The starting design was a helical minibinder of 86 residues, set against an Enterococcus protein containing a glycosyl transferase family 28 C-terminal domain.

Target sequence: MIFITVGTHEQQFNRLLKKIDEISASMPDVEFFVQTGYSDYKLKNCNYRKFLNYKEMNEFIENADLIITHGGPSSFFSVLLKNKPLIVVPRKFEYGEHVNNHQLEFLKNINDKGYNIEFIENLDYLEEKITKNTSSKIFKSNHKIFIANFRKEVESLL

Starting binder sequence: SIRLSRREARILRQILKVFEEIERRNSLPEDLIDRMQALEDRIRDKEVSDFIDDLVDEAVEAVVNGDREKFRKVRDELRKAIERYR

Modelled complex:
Amino acid sequence: MIFITVGTHEQQFNRLLKKIDEISASMPDVEFFVQTGYSDYKLKNCNYRKFLNYKEMNEFIENADLIITHGGPSSFFSVLLKNKPLIVVPRKFEYGEHVNNHQLEFLKNINDKGYNIEFIENLDYLEEKITKNTSSKIFKSNHKIFIANFRKEVESLL
Amino acid sequence: SIRLSRREARILRQILKVFEEIERRNSLPEDLIDRMQALEDRIRDKEVSDFIDDLVDEAVEAVVNGDREKFRKVRDELRKAIERYR
């Protein structure tokens, strides 16, 4: 099962929902579940809910083989700290998804520090990334590198 | 300015304690992120929920970037919002 969450921000993230709906149609053997929030695109090929409570969110994360999150730092770091495979899709100002491009800028900044967070700006590459992440052992390698880099950065602040 | 109910003020005080523990431990372990998310989930008012969501994200970013001054500003903003309740 692949779990997708767009968060609870009021701005629409229909760009991601439409792409996930397309990919789900082309991958009938893969179960997709989408937390849609305030986004109003009507999914045709995926199970979905608008909002999940904390317990439900954790159950979906624990049961997922891959999680696709928006660029909210607390959301994607919680997935990484749980040792789960992750792709981040940052909300972008140019699509009306956020008031600025801070999510993207933060991701680039931490990756320049070596965190190796897998994220996508151009959704045309999303299906390829999903296929790679569901059929590869690379998940463990990226997660291990992330934890080492994250712990190093926090400790250097002492 | 944000207005808190009694229940919301209690929840935000618990989040503030998590911020203080992050600062004391100088770390962002999974259990503290989990506690913050569980506490945020109990907030029903959209304006209060948006306020705390933004602060938590800013706090996480500050820790990851090693920006202690930014973290203190975020923590103080939360404390100030709670103090206005009374």

The binder lay against the target mainly through its second and third helices. Helix 2 ran past target Tyr54, Ser78 and Lys82, while helix 3 placed Val60 and Val64 on a nonpolar patch that included target Pro73, Phe77 and Phe106. All structures and outcomes described here were computed rather than measured, and real binding may differ.

The first variant combined Asp34Asn, Ala38Asp, Val63Ala and Gly66Leu. Asp34 had formed a salt bridge with target Lys82, Ala38 and Val63 had rested on target Tyr54 and Val154, and Gly66 had grazed target Leu157. The variant ranked lower than the start. Asn34 and Asp38 both lay against target Tyr54 and Leu66 reached target Glu153 and Leu157, but the salt bridge and the Val154 contact were gone, losses that may have outweighed the gains.

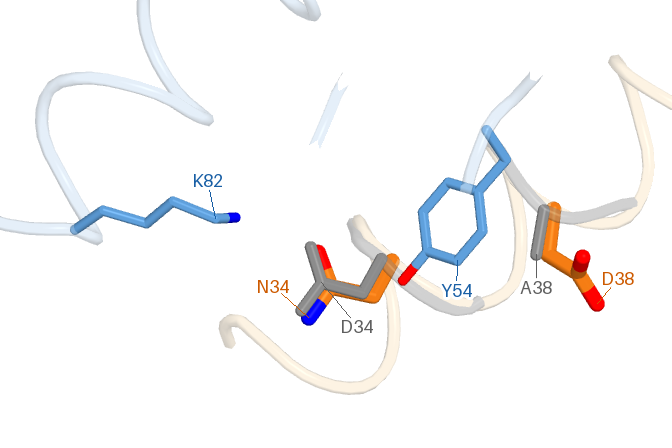
Asp34Asn and Ala38Asp beside target Tyr54 and Lys82, with old side chains gray, new ones orange and target residues blue. The close-ups each come from a single predicted structure, whose polar contacts are dashed; the discussion ignores those that don't recur across predictions.

Gln14Ala and Ile33Leu were tried next. Gln14 had no lasting contact with the target, whereas Ile33 sat against target Ser78 and Leu81. Predicted affinity increased, and this became the working design, the base for further mutations. Ala14 stayed out of the interface, while Leu33 met target Ser74, Phe77 and Ser78. Leucine branches farther from the backbone, which may have helped it reach the aromatic ring, although neither mutation was tested alone.

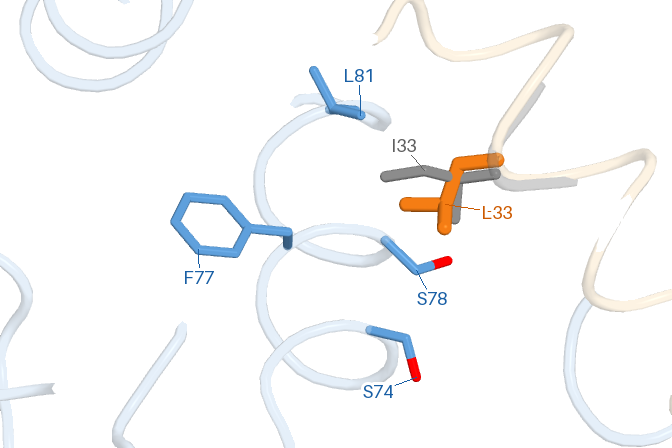
Ile33Leu among target Ser74, Phe77, Ser78 and Leu81.

Pro29Thr and Asn65Glu altered a loop proline that brushed target Leu81 and an asparagine that, in the working design, hydrogen-bonded to target Lys113. The ranking was essentially unchanged, and the pair was not kept. Thr29 touched Leu81 just as lightly, and Glu65 leaned on target Phe106, perhaps making up for the lost hydrogen bonding.

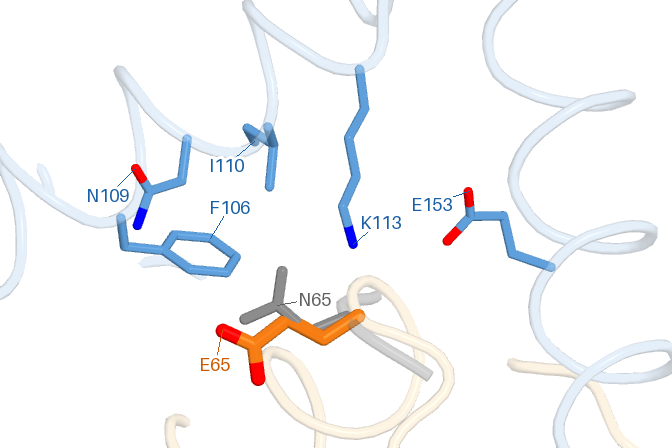
Asn65Glu with target Phe106, Asn109 and Lys113.

Another variant carried Ala38Ser, Lys46Met, Glu61Met and Val63Leu. Ala38 had touched target Tyr54, and Val63 had skimmed target Val154 and Leu157. Lys46 had lain along target Glu10 and Tyr38 and bonded to the Thr8 backbone, while Glu61 had fitted against target Pro73, His102 and Phe106, hydrogen-bonding to the histidine. This variant ranked far worse and could not be placed reliably on the target. Replacing two hydrogen-bonding side chains with methionine was a possible cause.

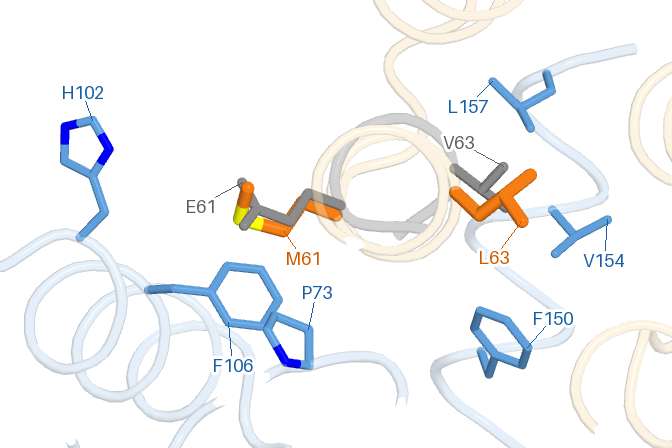
Glu61Met and Val63Leu with target Pro73, His102, Phe106 and Val154.

Leu33Thr and Val63Tyr changed the leucine beside target Phe77 and the valine at the edge of target Val154 and Leu157. Predicted affinity decreased sharply, and no dependable binding arrangement emerged. Threonine may have been too short and polar for the ring, or tyrosine too bulky for its site.

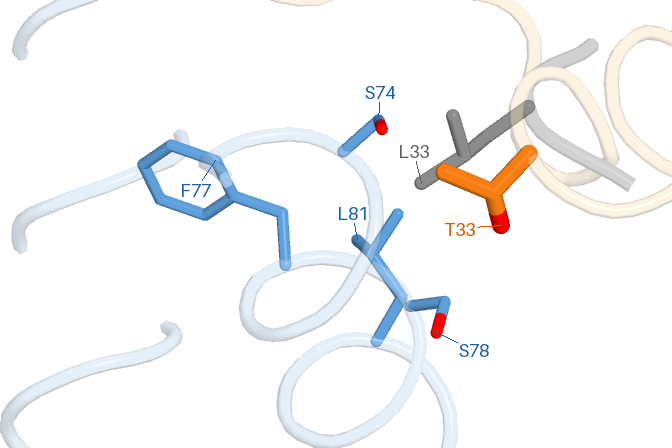
Leu33Thr near target Ser74, Phe77, Ser78 and Leu81.

Asn26Phe, Gln37Tyr, Gly66Phe and Arg68Leu were introduced together. Gln37 had rested on target Tyr54 and hydrogen-bonded to target Ser78 and the Ser74 backbone. Asn26 had contacted target Leu158, while Gly66 and Arg68 only grazed that end of the target chain. The result ranked much lower, with its position on the target uncertain. A rigid tyrosine may not have fitted where glutamine bonded, but the other three mutations could also have contributed.

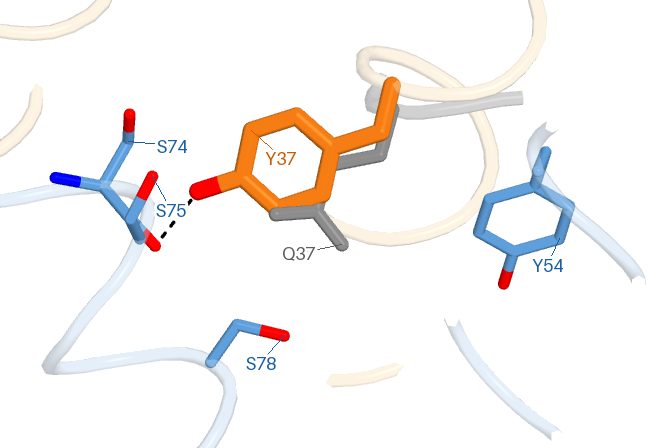
Gln37Tyr with target Tyr54, Ser74, Ser75 and Ser78.

The next set was Leu28Val, Leu33His, Asp57Trp and Val60Leu. Leu28 had touched target Phe150, Leu33 and Val60 had shared target Ser74 and Phe77, and Asp57 had sat on target Pro73 while hydrogen-bonding to the Ser74 backbone and side chain. The variant was predicted to bind far more weakly, and its contacts could not be assigned. Tryptophan cannot accept hydrogen bonds as a carboxylate does, so Asp57Trp was a plausible, unproven cause.

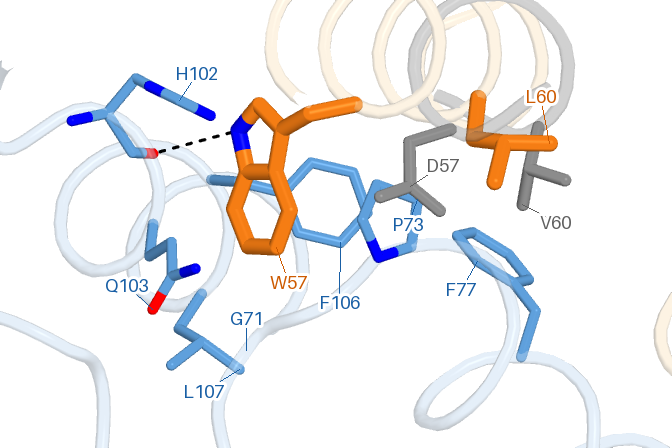
Asp57Trp and Val60Leu with target Pro73, Phe77, His102 and Phe106.

Leu33Ala was paired with Asp41Glu. Leu33 had covered target Ser74, Phe77 and Ser78, and Asp41 had nestled against target Asn53 and Tyr54, bonding to the tyrosine's backbone. The pair ranked far below the working design. Ala33 kept only a glancing contact with target Leu81, and Glu41 stayed beside Asn53 and Tyr54 without the hydrogen bond. Binder Gln37 and Lys46 also lost their bonds to the target backbone, suggesting that the changes in side-chain length had disturbed the wider fit.

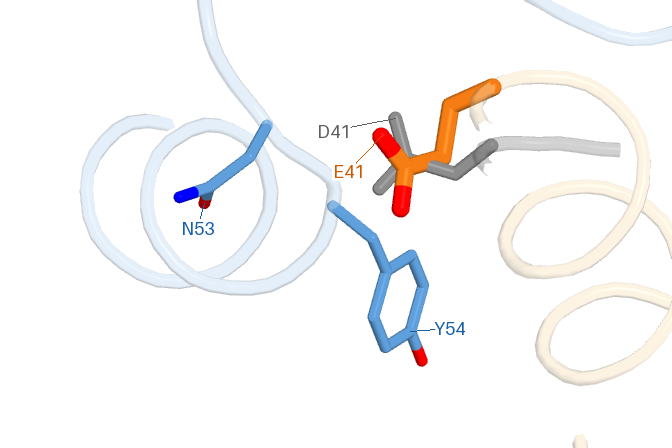
Asp41Glu beside target Asn53 and Tyr54.

Asp34Phe, Asp57Asn, Asn65Phe and Asp67Gly followed. The first three positions had made polar contacts with target Lys82, Ser74 and Lys113, respectively, while Asp67 had no regular partner. A large decrease in predicted affinity resulted, and the modelled complex was too uncertain to interpret. Altering several polar contacts at once may have removed what oriented the binder.

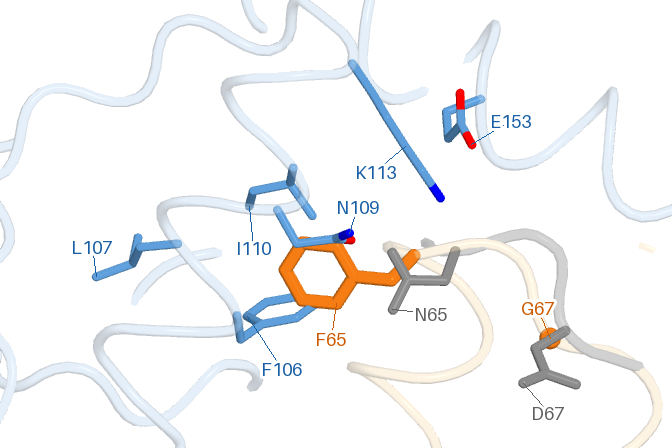
Asn65Phe and Asp67Gly, overlaid on the working design's pose, with target Phe106, Asn109 and Lys113.

A further variant joined Asn26Phe, Ala38Ile, Asp41Gln and Lys46Ile. Asn26 and Ala38 had lain against target Leu158 and Tyr54, while Asp41 and Lys46 had bonded to the target backbone at Tyr54 and Thr8. It ranked worse. Phe26 only brushed Leu158, Ile38 still met Tyr54, Gln41 retained just target Asn53, and Ile46 fell out of contact. A new hydrogen bond from binder Asp34 to target Tyr54 apparently did not compensate for the lost backbone bonds.

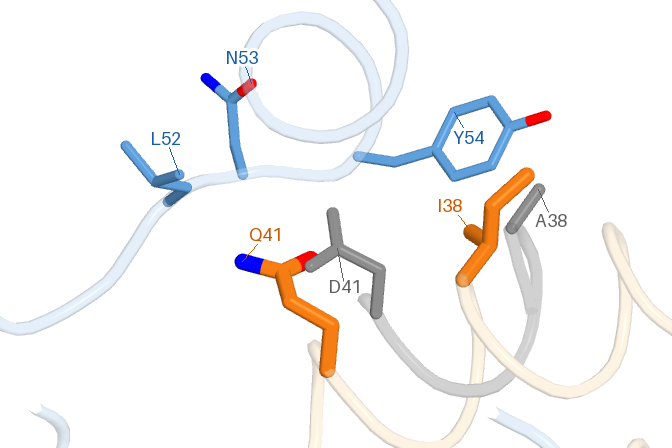
Asp41Gln and Ala38Ile with target Leu52, Asn53 and Tyr54.

Lys46Pro and Arg68Lys replaced the lysine that reached target Thr8, Glu10 and Tyr38 and an arginine that skirted target Leu157 and Leu158. Binding was predicted to be weaker. Lys68 settled against Leu157, but Pro46 hardly reached Glu10 and Tyr38 and made no bond to Thr8. That partly acidic surface probably suited a long, positively charged side chain better.

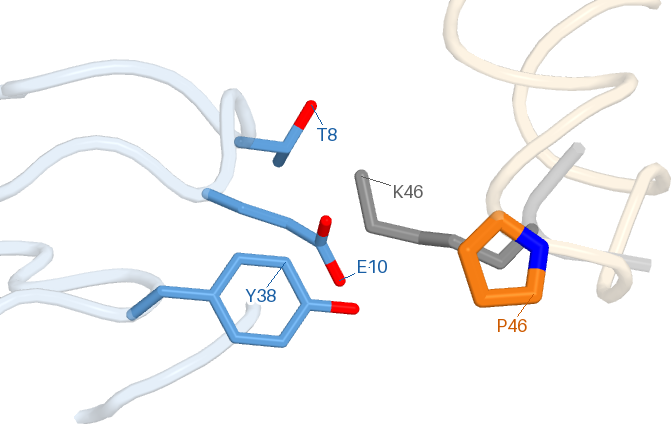
Lys46Pro near target Thr8, Glu10 and Tyr38.

Leu28Lys was then combined with Asp41Glu, changing the residues that met target Phe150 and the target Tyr54 backbone. The combination ranked far worse. Lys28 lay close to the like charge of target Arg151, and Glu41 again lacked the backbone bond. Binder Glu30 also switched its salt bridge from target Lys82 to Arg151. Charge repulsion and the extra length of glutamate were both credible explanations.

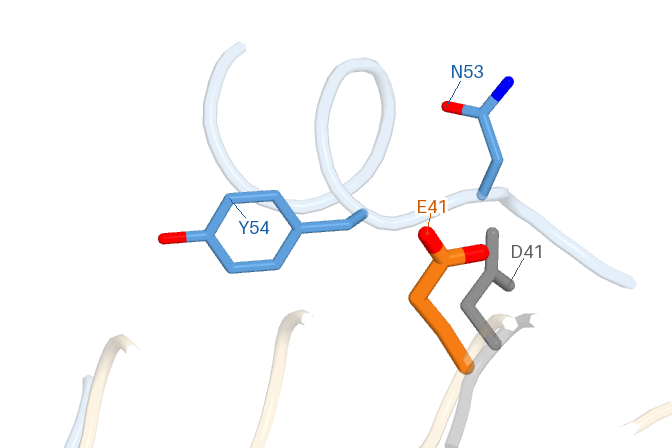
Asp41Glu shown with target Asn53 and Tyr54.

Ser27Glu, Gln37His, Val56Ala and Asn65Leu came as a group. Ser27 and Val56 had lightly touched target Val154 and Ser74, Gln37 had bonded to target Ser74 and Ser78, and Asn65 to target Lys113. This variant was predicted to bind more tightly and became the working design. Glu27 formed a salt bridge with target Arg151, His37 kept the contact with target Tyr54 and the Ser74 backbone bond, Ala56 remained marginal, and Leu65 lay against target Phe106 and Lys113. Elsewhere, binder Leu28 gained target Phe77 and Leu81, and binder Lys46 paired with target Glu10, though binder Leu33 lost Ser74. Added charge pairing and nonpolar contact probably helped, but no single mutation could be credited.

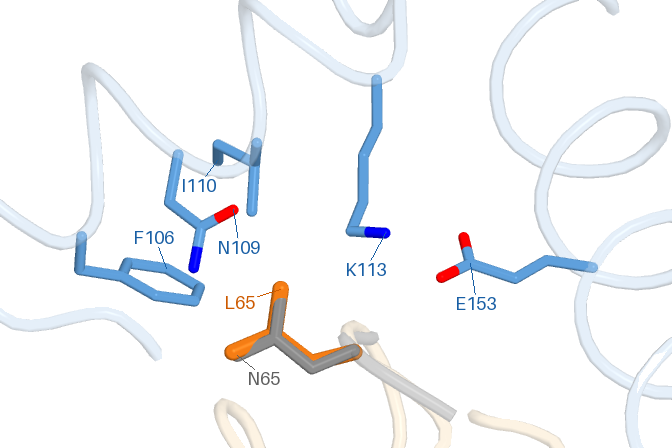
Asn65Leu among target Phe106, Asn109, Ile110 and Lys113.

On this new background, Glu30Ala and Glu69Arg were tested. Glu30 had rested on target Leu81 and formed a salt bridge with target Lys82, whereas Glu69 had no stable contact. Predicted affinity decreased. Ala30 scarcely reached Leu81 and Arg69 found no partner, so the lost Glu30 contacts were the likelier reason.

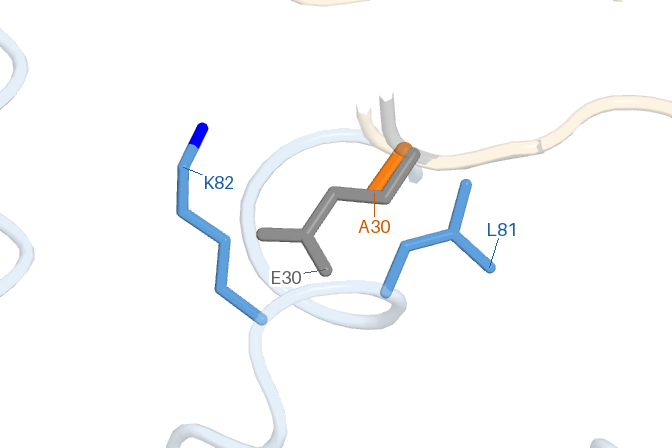
Glu30Ala beside target Leu81 and Lys82.

Glu30Pro and Asp41Thr changed the same glutamate along with the aspartate bonded to the target Tyr54 backbone. The variant ranked lower than the working design. Pro30 preserved the contact with target Leu81 but not the salt bridge, Thr41 only skimmed target Asn53 and Tyr54, and binder Leu28 and His37 lost target Phe77 and Tyr54, respectively. Removing both acidic anchors may have loosened helix 2 from the target.

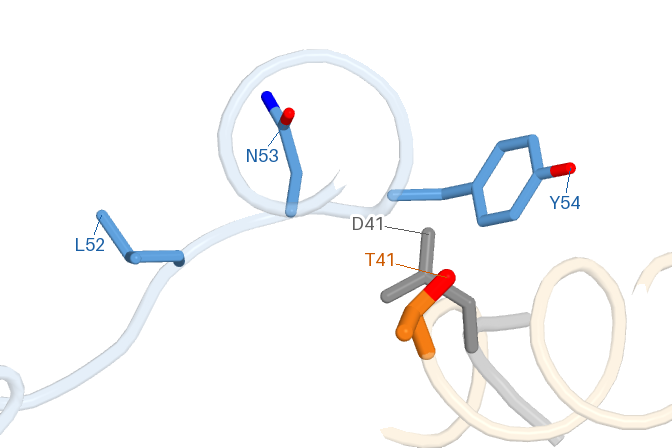
Asp41Thr with target Leu52, Asn53 and Tyr54.

The best design overall carried Gln14Ala, Ser27Glu, Ile33Leu, Gln37His, Val56Ala and Asn65Leu. It ranked far better than the start, and its interface was predicted with confidence.

Final binder sequence: SIRLSRREARILRAILKVFEEIERRNELPEDLLDRMHALEDRIRDKEVSDFIDDLADEAVEAVVLGDREKFRKVRDELRKAIERYR

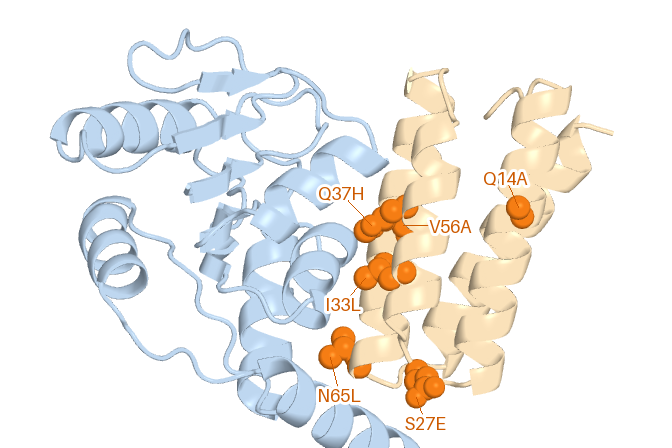
The whole final complex, with the target pale blue, the binder pale orange and side chains that differ from the start as orange spheres.

Taken together, the predictions favored a nonpolar center of moderately sized side chains: binder Leu28, Leu33, Val60 and Val64 around target Phe77, with Leu65 on target Phe106. Around it they favored well-placed hydrogen bonds, from binder Asp41 to the target Tyr54 backbone, from His37 and Asp57 to target Ser74, and from Glu61 to target His102. Complementary charges completed the rim, with binder Glu27 facing target Arg151, Glu30 and Asp34 facing target Lys82, and Lys46 facing target Glu10.

The predictions disfavored variants with a small or polar residue at binder position 33, a positive charge at 28, or a large aromatic ring at 37, 57 or 63. Every variant that replaced binder Glu30, Asp34, Asp41 or Lys46 also ranked lower, even when Asp41 kept its charge as glutamate. Because mutations always came in groups, these preferences remained inferences, but they pointed toward improving the nonpolar fit and adding opposite charges while preserving the hydrogen bonds to the target's backbone.